# Designing a minibinder against a Bacteroidales DUF6864 protein

The target is a DUF6864 domain-containing protein from Bacteroidales.

Target sequence: MVDFIESIGDFTILKQSEIIVYNDSEINIELRENDKPLVLKIYFVNKGGRKSSVLEEVNDNTLSLKFVNFEKENSLGGIFEPLRVGILDNGEILYFNCVIYTLNASEGNRLLKYSFLKKK

Starting binder sequence: MLSKEEADELVELVKRIRNKEDLKKFVNRLSEIIRKDEESGERKIPEDQKRMLKRIGRFFFNIYIFWDGEESLEEVRKRYEEVKKLR

Computed backbone of the complex, before any changes:
Amino acid sequence: MVDFIESIGDFTILKQSEIIVYNDSEINIELRENDKPLVLKIYFVNKGGRKSSVLEEVNDNTLSLKFVNFEKENSLGGIFEPLRVGILDNGEILYFNCVIYTLNASEGNRLLKYSFLKKK
Amino acid sequence: MLSKEEADELVELVKRIRNKEDLKKFVNRLSEIIRKDEESGERKIPEDQKRMLKRIGRFFFNIYIFWDGEESLEEVRKRYEEVKKLR
């Protein structure tokens, strides 16, 4: 049941943006919908082997999302379903979704399109 | 199994997608079909077909979320061939 997609009508887009990520760069994405902003630290690591992603809590308002070996995948090589990343002050569930495009394979530059979504 | 009527409906919905609202209808209908099958005591859709339906749903969900006009329509048309395989 883990991969079941629920209705699009259940999600509201809170923030949507894109950023160019250079190889081995760390980026921080903030969402200020709550009184205490959520910080999502995103890492790309290339070390050979299988593609994987890991979401971990760093502290109360900071999460770490690590993408391993996402350098040469298709145009939709990111997270295919929203990840639960928190809860809003009003009790609604907060999700993060993204897609990753390779811009320059030799330099490892990527375009990250991302969105924060809420669901009641 | 996904019924012939359900498969035909999904193919027609994808064929008619012209904008973001049309895409939303497709994804919502696909989600509804999957949800009803899982809530049903009969569970008529095999797991391998259900995985394919969910993969299709995730593709179109992401196109909807990151909708970008004509480029998004082009992506929908590329994926139409995958939906036709439901028949």

All structures and effects on binding here are computed predictions, not measurements.

1. The binder's K24, in helix 2, rests against target I8. Does K24→I bring about stronger binding than that of the starting design? No, predicted binding weakens. The candidate has no reliable pose, so contacts cannot explain the loss.

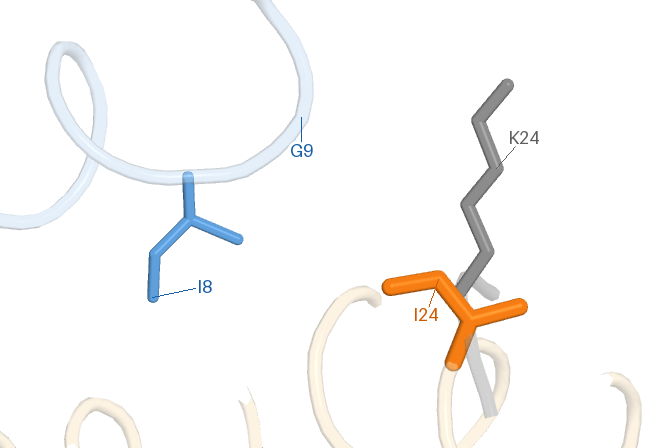
K24→I near target I8 and G9, with the old side chain gray, the new one orange and target residues blue. Here and below, any dashes link polar atoms that lie close in one sampled model; the discussion ignores those that don't recur across predictions.

2. In helix 3, binder R58 touches target E81 and binder Y64 touches target I8. Is R58→Q with Y64→L worth making? Probably not; binding is predicted to fall sharply. The binder's placement becomes uncertain, and this candidate cannot separate the two effects.

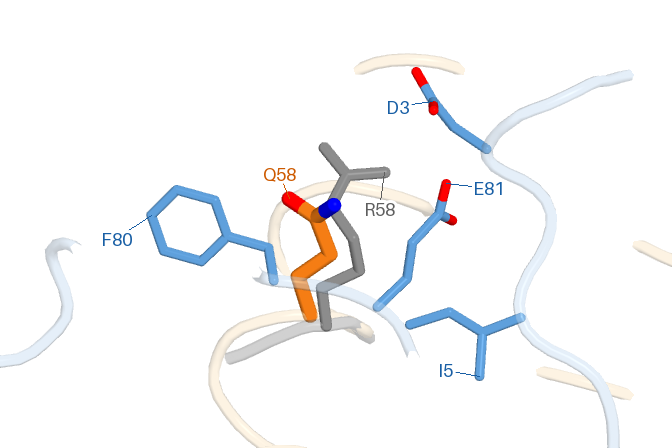
R58→Q, overlaid on the earlier pose, near target D3, I5, F80 and E81.

3. Is K24→L, another replacement of the lysine beside target I8, beneficial, detrimental or neutral? Detrimental, by prediction, with no dependable pose. Both isoleucine and leucine fall short, suggesting that lysine's reach or charged tip matters here.

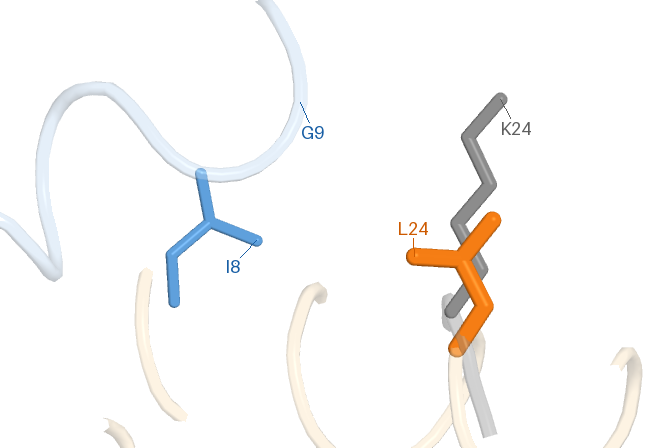
K24→L near target I8 and G9.

4. Binder R58 meets target E81, while E71 in helix 4 has no steady partner. What is the net effect of R58→N with E71→R? A predicted gain in binding, and both are kept. N58 still meets E81, and R71 reaches target Y101 despite the like charge of target K113 nearby. Binder S31 loses its hydrogen bonds to the target backbone. Either replacement could account for the gain.

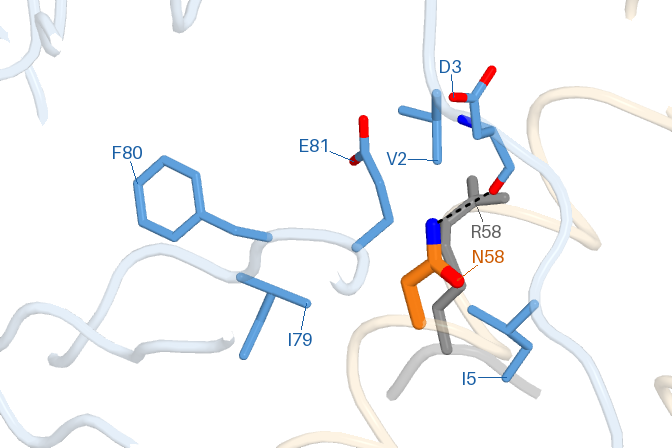
R58→N near target D3, I5, F80 and E81.

5. Binder I65, in helix 3, lies against target I13 and makes a backbone hydrogen bond to target Q16. Does I65→D improve on the best design so far? No, modelled binding weakens. No clear pose emerges, but a carboxylate probably suits this nonpolar spot poorly.

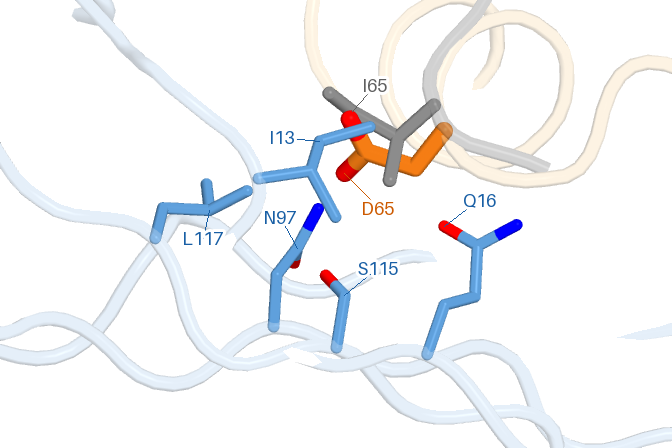
I65→D, overlaid on the earlier pose, near target I13, Q16 and L117.

6. Binder Y64 leans on target I8. Is Y64→L worthwhile by itself? Probably not; a large drop in binding is expected, and the pose is unresolved. Leucine may be a poor substitute for the ring or its hydroxyl, which could also explain candidate 2.

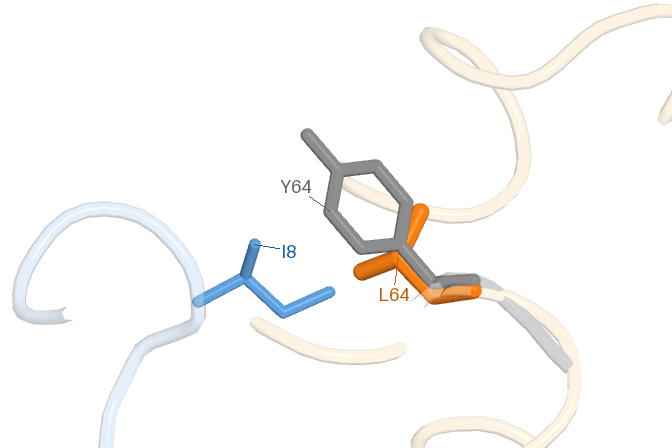
Y64→L, overlaid on the earlier pose, beside target I8.

7. Binder N58 and R71 touch target E81 and Y101, respectively. Is N58→M with R71→I helpful, harmful or neutral? Very harmful, the prediction says. Two polar side chains turn nonpolar at once and no trustworthy pose results, so the cause stays open.

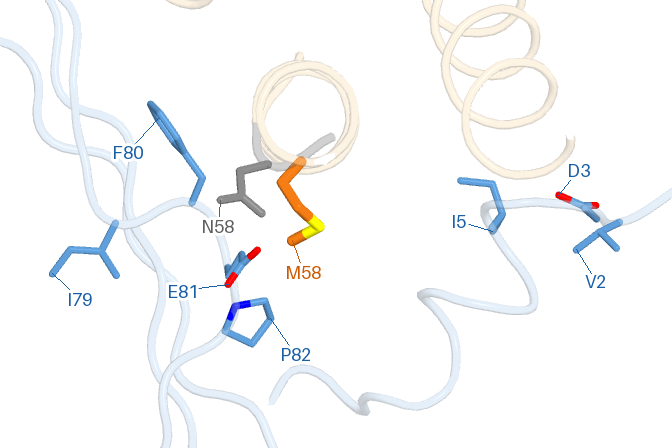
N58→M near target I79, F80, E81 and P82.

8. Binder N28, in helix 2, hydrogen-bonds to target S7 and the backbone of target I8. What does N28→Y do to binding overall? It brings a large computed loss. The binder cannot be placed reliably; perhaps the bulky ring does not fit against this target loop.

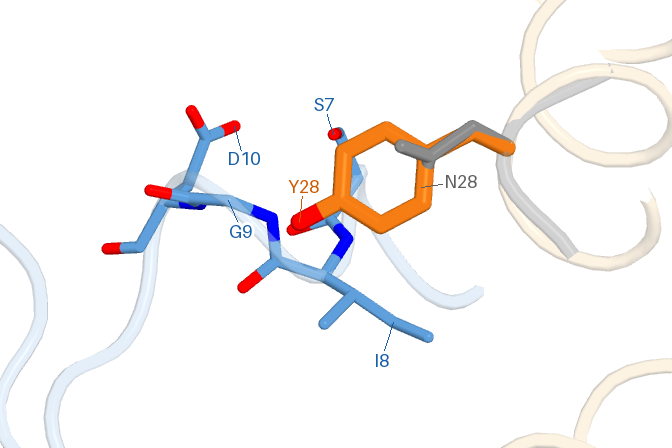
N28→Y, overlaid on the earlier pose, near target S7, I8, G9 and D10.

9. Binder N62, in helix 3, hydrogen-bonds to the target's N97 and F80 backbone and touches its V99. Does N62→S strengthen binding? Yes, stronger binding is predicted, and S62 is carried forward. Serine keeps both bonds but leaves V99, while binder N58 picks up target F4. The smaller side chain may do the same polar job with less crowding.

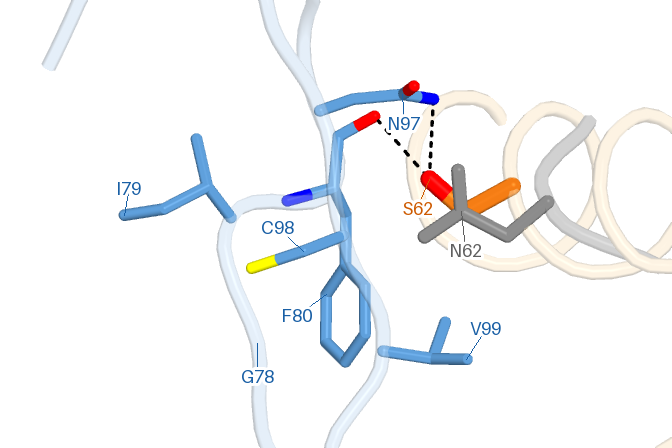
N62→S near target F80, N97 and V99.

10. Binder F61, in helix 3, nestles among target I8, F11, P82 and L117, and binder E75, in helix 4, touches target L76. Is F61→N with E75→R worth it? Probably not; binding is predicted to fall. The binder docks differently, with N61 against target R84 and bonded to its backbone, and R75 lacking a steady partner. Losing the ring from the hydrophobic patch is a plausible cause, though it is not tested alone.

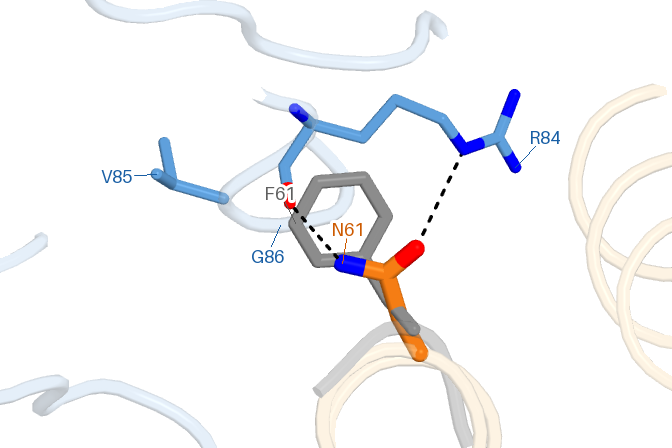
F61→N near target R84, V85 and G86, with the old binder overlaid on the new pose.

11. Binder M52, in helix 3, has no lasting contact with the target. Is M52→K beneficial, detrimental or neutral? Detrimental, as modelled. K52 finds no partner either, and binder N58 loses target F4. The effect is presumably indirect, as the contacts explain little.

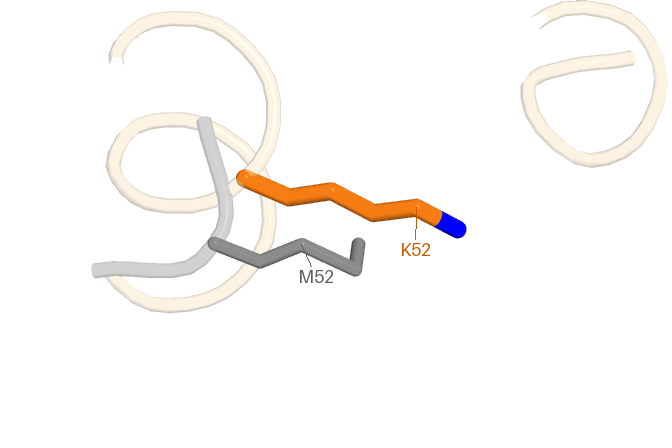
M52→K, with no target residue close enough to draw.

12. Binder N28 hydrogen-bonds to the backbone of target I8, and binder E75 touches target L76. What is the net effect of N28→D with E75→W? A computed gain in binding, and both join the best design so far. D28 bonds to the backbone of target G9, and W75 covers target S75 and L76. Aspartate can accept a backbone hydrogen bond and tryptophan offers a broad nonpolar face, so either may help.

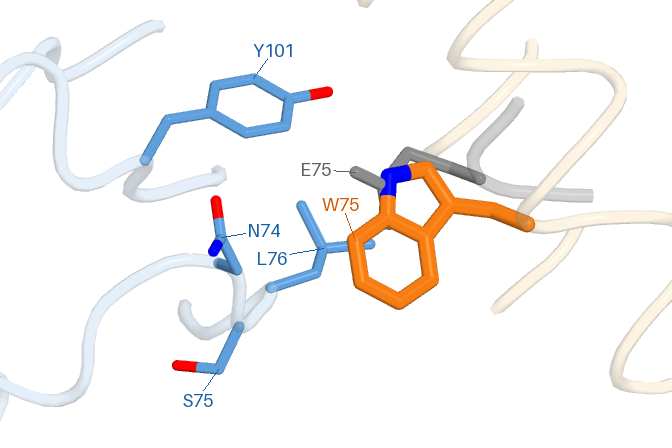
E75→W near target N74, S75, L76 and Y101.

13. Binder K24 touches target I8, while the binder's loop residue F66 lies across target strand residues N97 to V99 and K113 to S115. Does K24→L with F66→N give stronger binding? No, predicted binding is far weaker. In a different pose, L24 meets target R84 and N66 only grazes target V54 and L55. The ring is probably an anchor, but K24→L is already unfavorable alone in candidate 3.

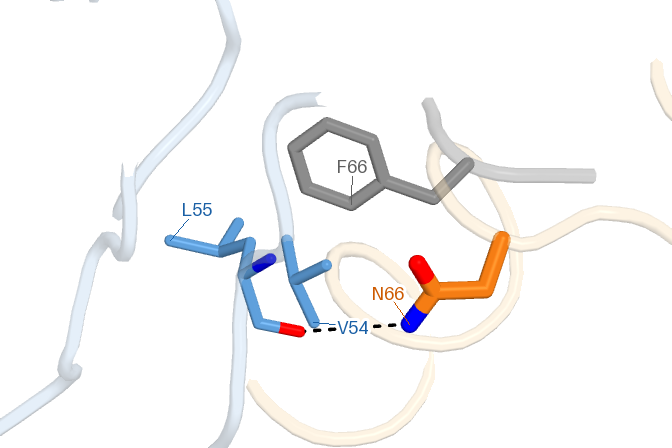
F66→N near target V54 and L55, with the old binder overlaid on the new pose.

14. Binder F61 sits among target I8, F11, P82 and L117. Is F61→R worth making? Probably, yes. A gain in binding is predicted, and R61 stays. It retains I8, F11 and P82, while binder I65 takes up L117. Binder K24 gains a hydrogen bond to the target's S7 backbone, and binder S62 loses its bond to target F80. Arginine's long stem and flat tip may stand in for the ring.

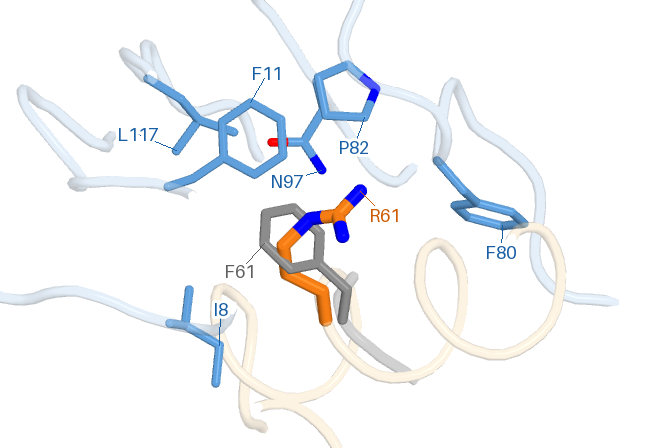
F61→R near target I8, F11, P82 and L117.

15. Binder R61 now contacts target I8, F11 and P82. Is R61→K helpful, harmful or neutral? It is predicted to be very harmful. The pose shifts, K61 merely brushes I8, and binder K24 and V27 lose I8, although binder D68 gains a salt bridge with target K113. Lysine keeps the charge, so arginine's shape or reach seems to be what counts.

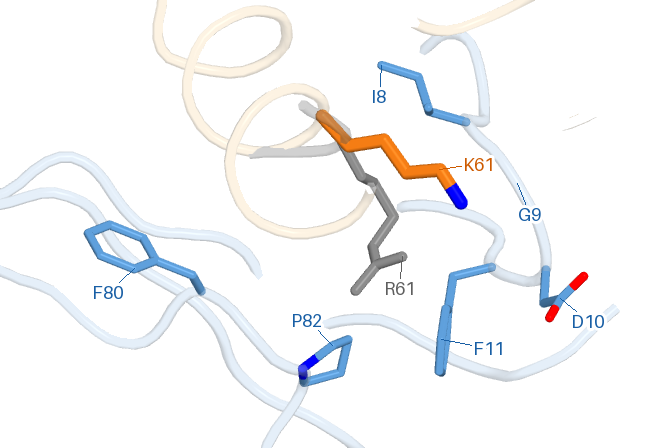
R61→K near target I8, F11 and P82.

16. Binder R61 covers that same patch, while binder R71 only skims target Y101. What is the net result of R61→I with R71→E? A large loss in modelled binding. The binder slides, putting I61 on target I5 and F11, and E71 on target L76 and Y101. Binder R55 pairs with target E81, but the bonds to target S7 and G9 disappear. Isoleucine may be too short, though the other replacement could contribute.

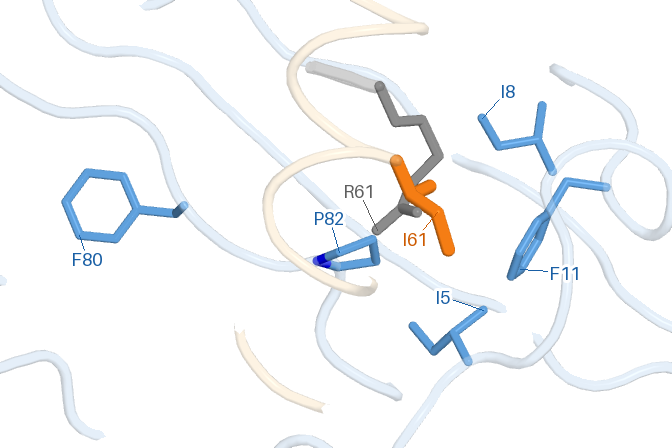
R61→I near target I5, I8, F11 and P82.

17. Binder K24 holds the target's S7 backbone and I8, and binder N58 lies against target F80 and E81. Does K24→F with N58→Q improve on the best design so far? No, binding is expected to weaken greatly. In a shifted pose, F24 meets target F4, Q58 keeps only E81, and contacts with target G9 and D10 are lost. This fits the earlier preference for K24 without isolating it.

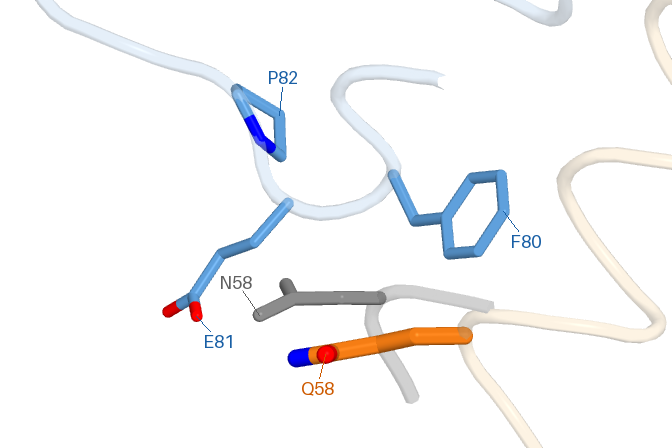
N58→Q near target F80, E81 and P82.

18. Binder K20, in helix 2, just reaches target E6, and binder I65 contacts target I8, I13, Q16 and L117. Is K20→E with I65→V worthwhile? Probably not; a steep fall in binding is predicted, with no settled pose. Glutamate might repel E6, or valine might underfill the hydrophobic site.

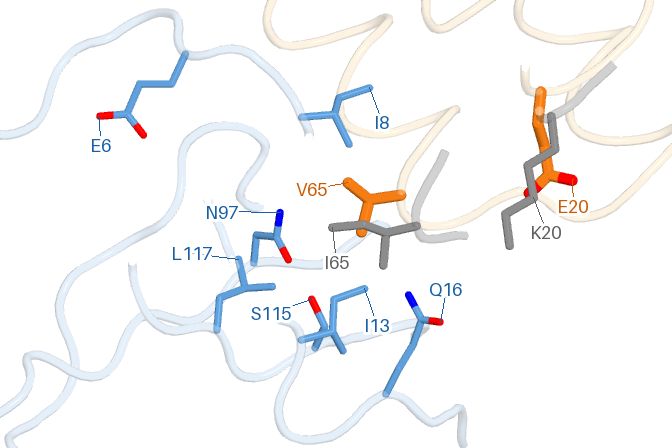
I65→V and K20→E with target E6, I8, I13, Q16 and L117.

19. Binder V27, in helix 2, touches target I8, which binder I65 contacts along with target I13 and L117. Is V27→I with I65→F beneficial, detrimental or neutral? Strongly detrimental, by prediction. F65 adds target N97 and S115, but the pose shifts, I27 has no steady contact, and binder K24 and D28 lose their bonds to the target backbone. Extra bulk at either site may push helix 2 away.

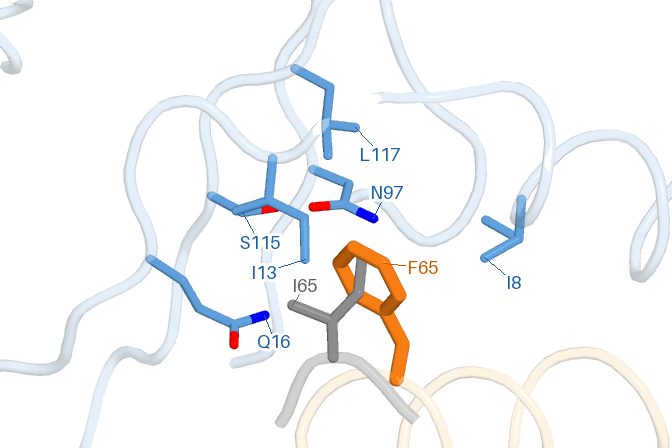
I65→F near target I8, I13, N97, S115 and L117.

The best design overall is candidate 14, which carries N28→D, R58→N, F61→R, N62→S, E71→R and E75→W. It is predicted to bind far better than the start, with a confidently modelled interface.

Final binder sequence: MLSKEEADELVELVKRIRNKEDLKKFVDRLSEIIRKDEESGERKIPEDQKRMLKRIGNFFRSIYIFWDGERSLEWVRKRYEEVKKLR

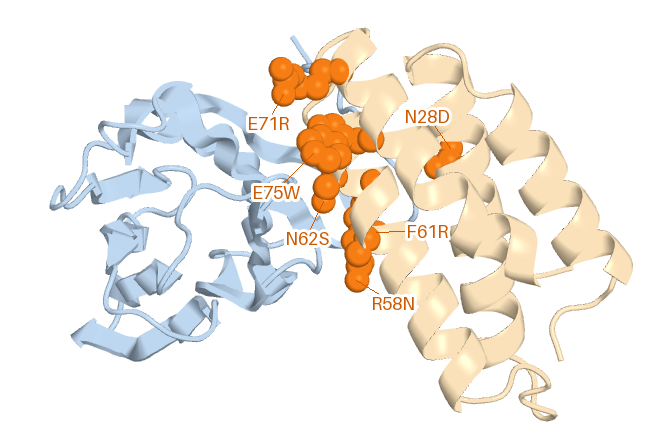
The final complex, with the target pale blue, the binder pale orange and side chains that differ from the start as orange spheres.

The predictions favor a binder that surrounds target I8, using K24, V27, R61, Y64 and I65, and secures the same target loop with polar contacts. Binder K24 and D28 bond to the backbone of target S7 and G9, binder Y64 bonds to target E6, and binder R35 forms a salt bridge with target D10. Position 61 appears to need a large side chain with a flat end, with arginine ahead of phenylalanine.

Over the target's strands, the favored binder has isoleucine at 65, an aromatic ring at 66 and a small hydrogen-bonding residue at 62 facing target N97. Binder N58 against target F80 and E81, and binder W75 against target S75 and L76, extend the interface, though like D28 and R71 they are supported only as halves of paired replacements.

The predictions argue against hydrophobic residues at binder position 24, tyrosine at 28, lysine at 52 or 61, leucine at 64 and aspartate at 65. Paired replacements that resize I65 or remove the F66 ring also fare badly, and new contacts elsewhere do not make up for losing hold of the target's I8 loop.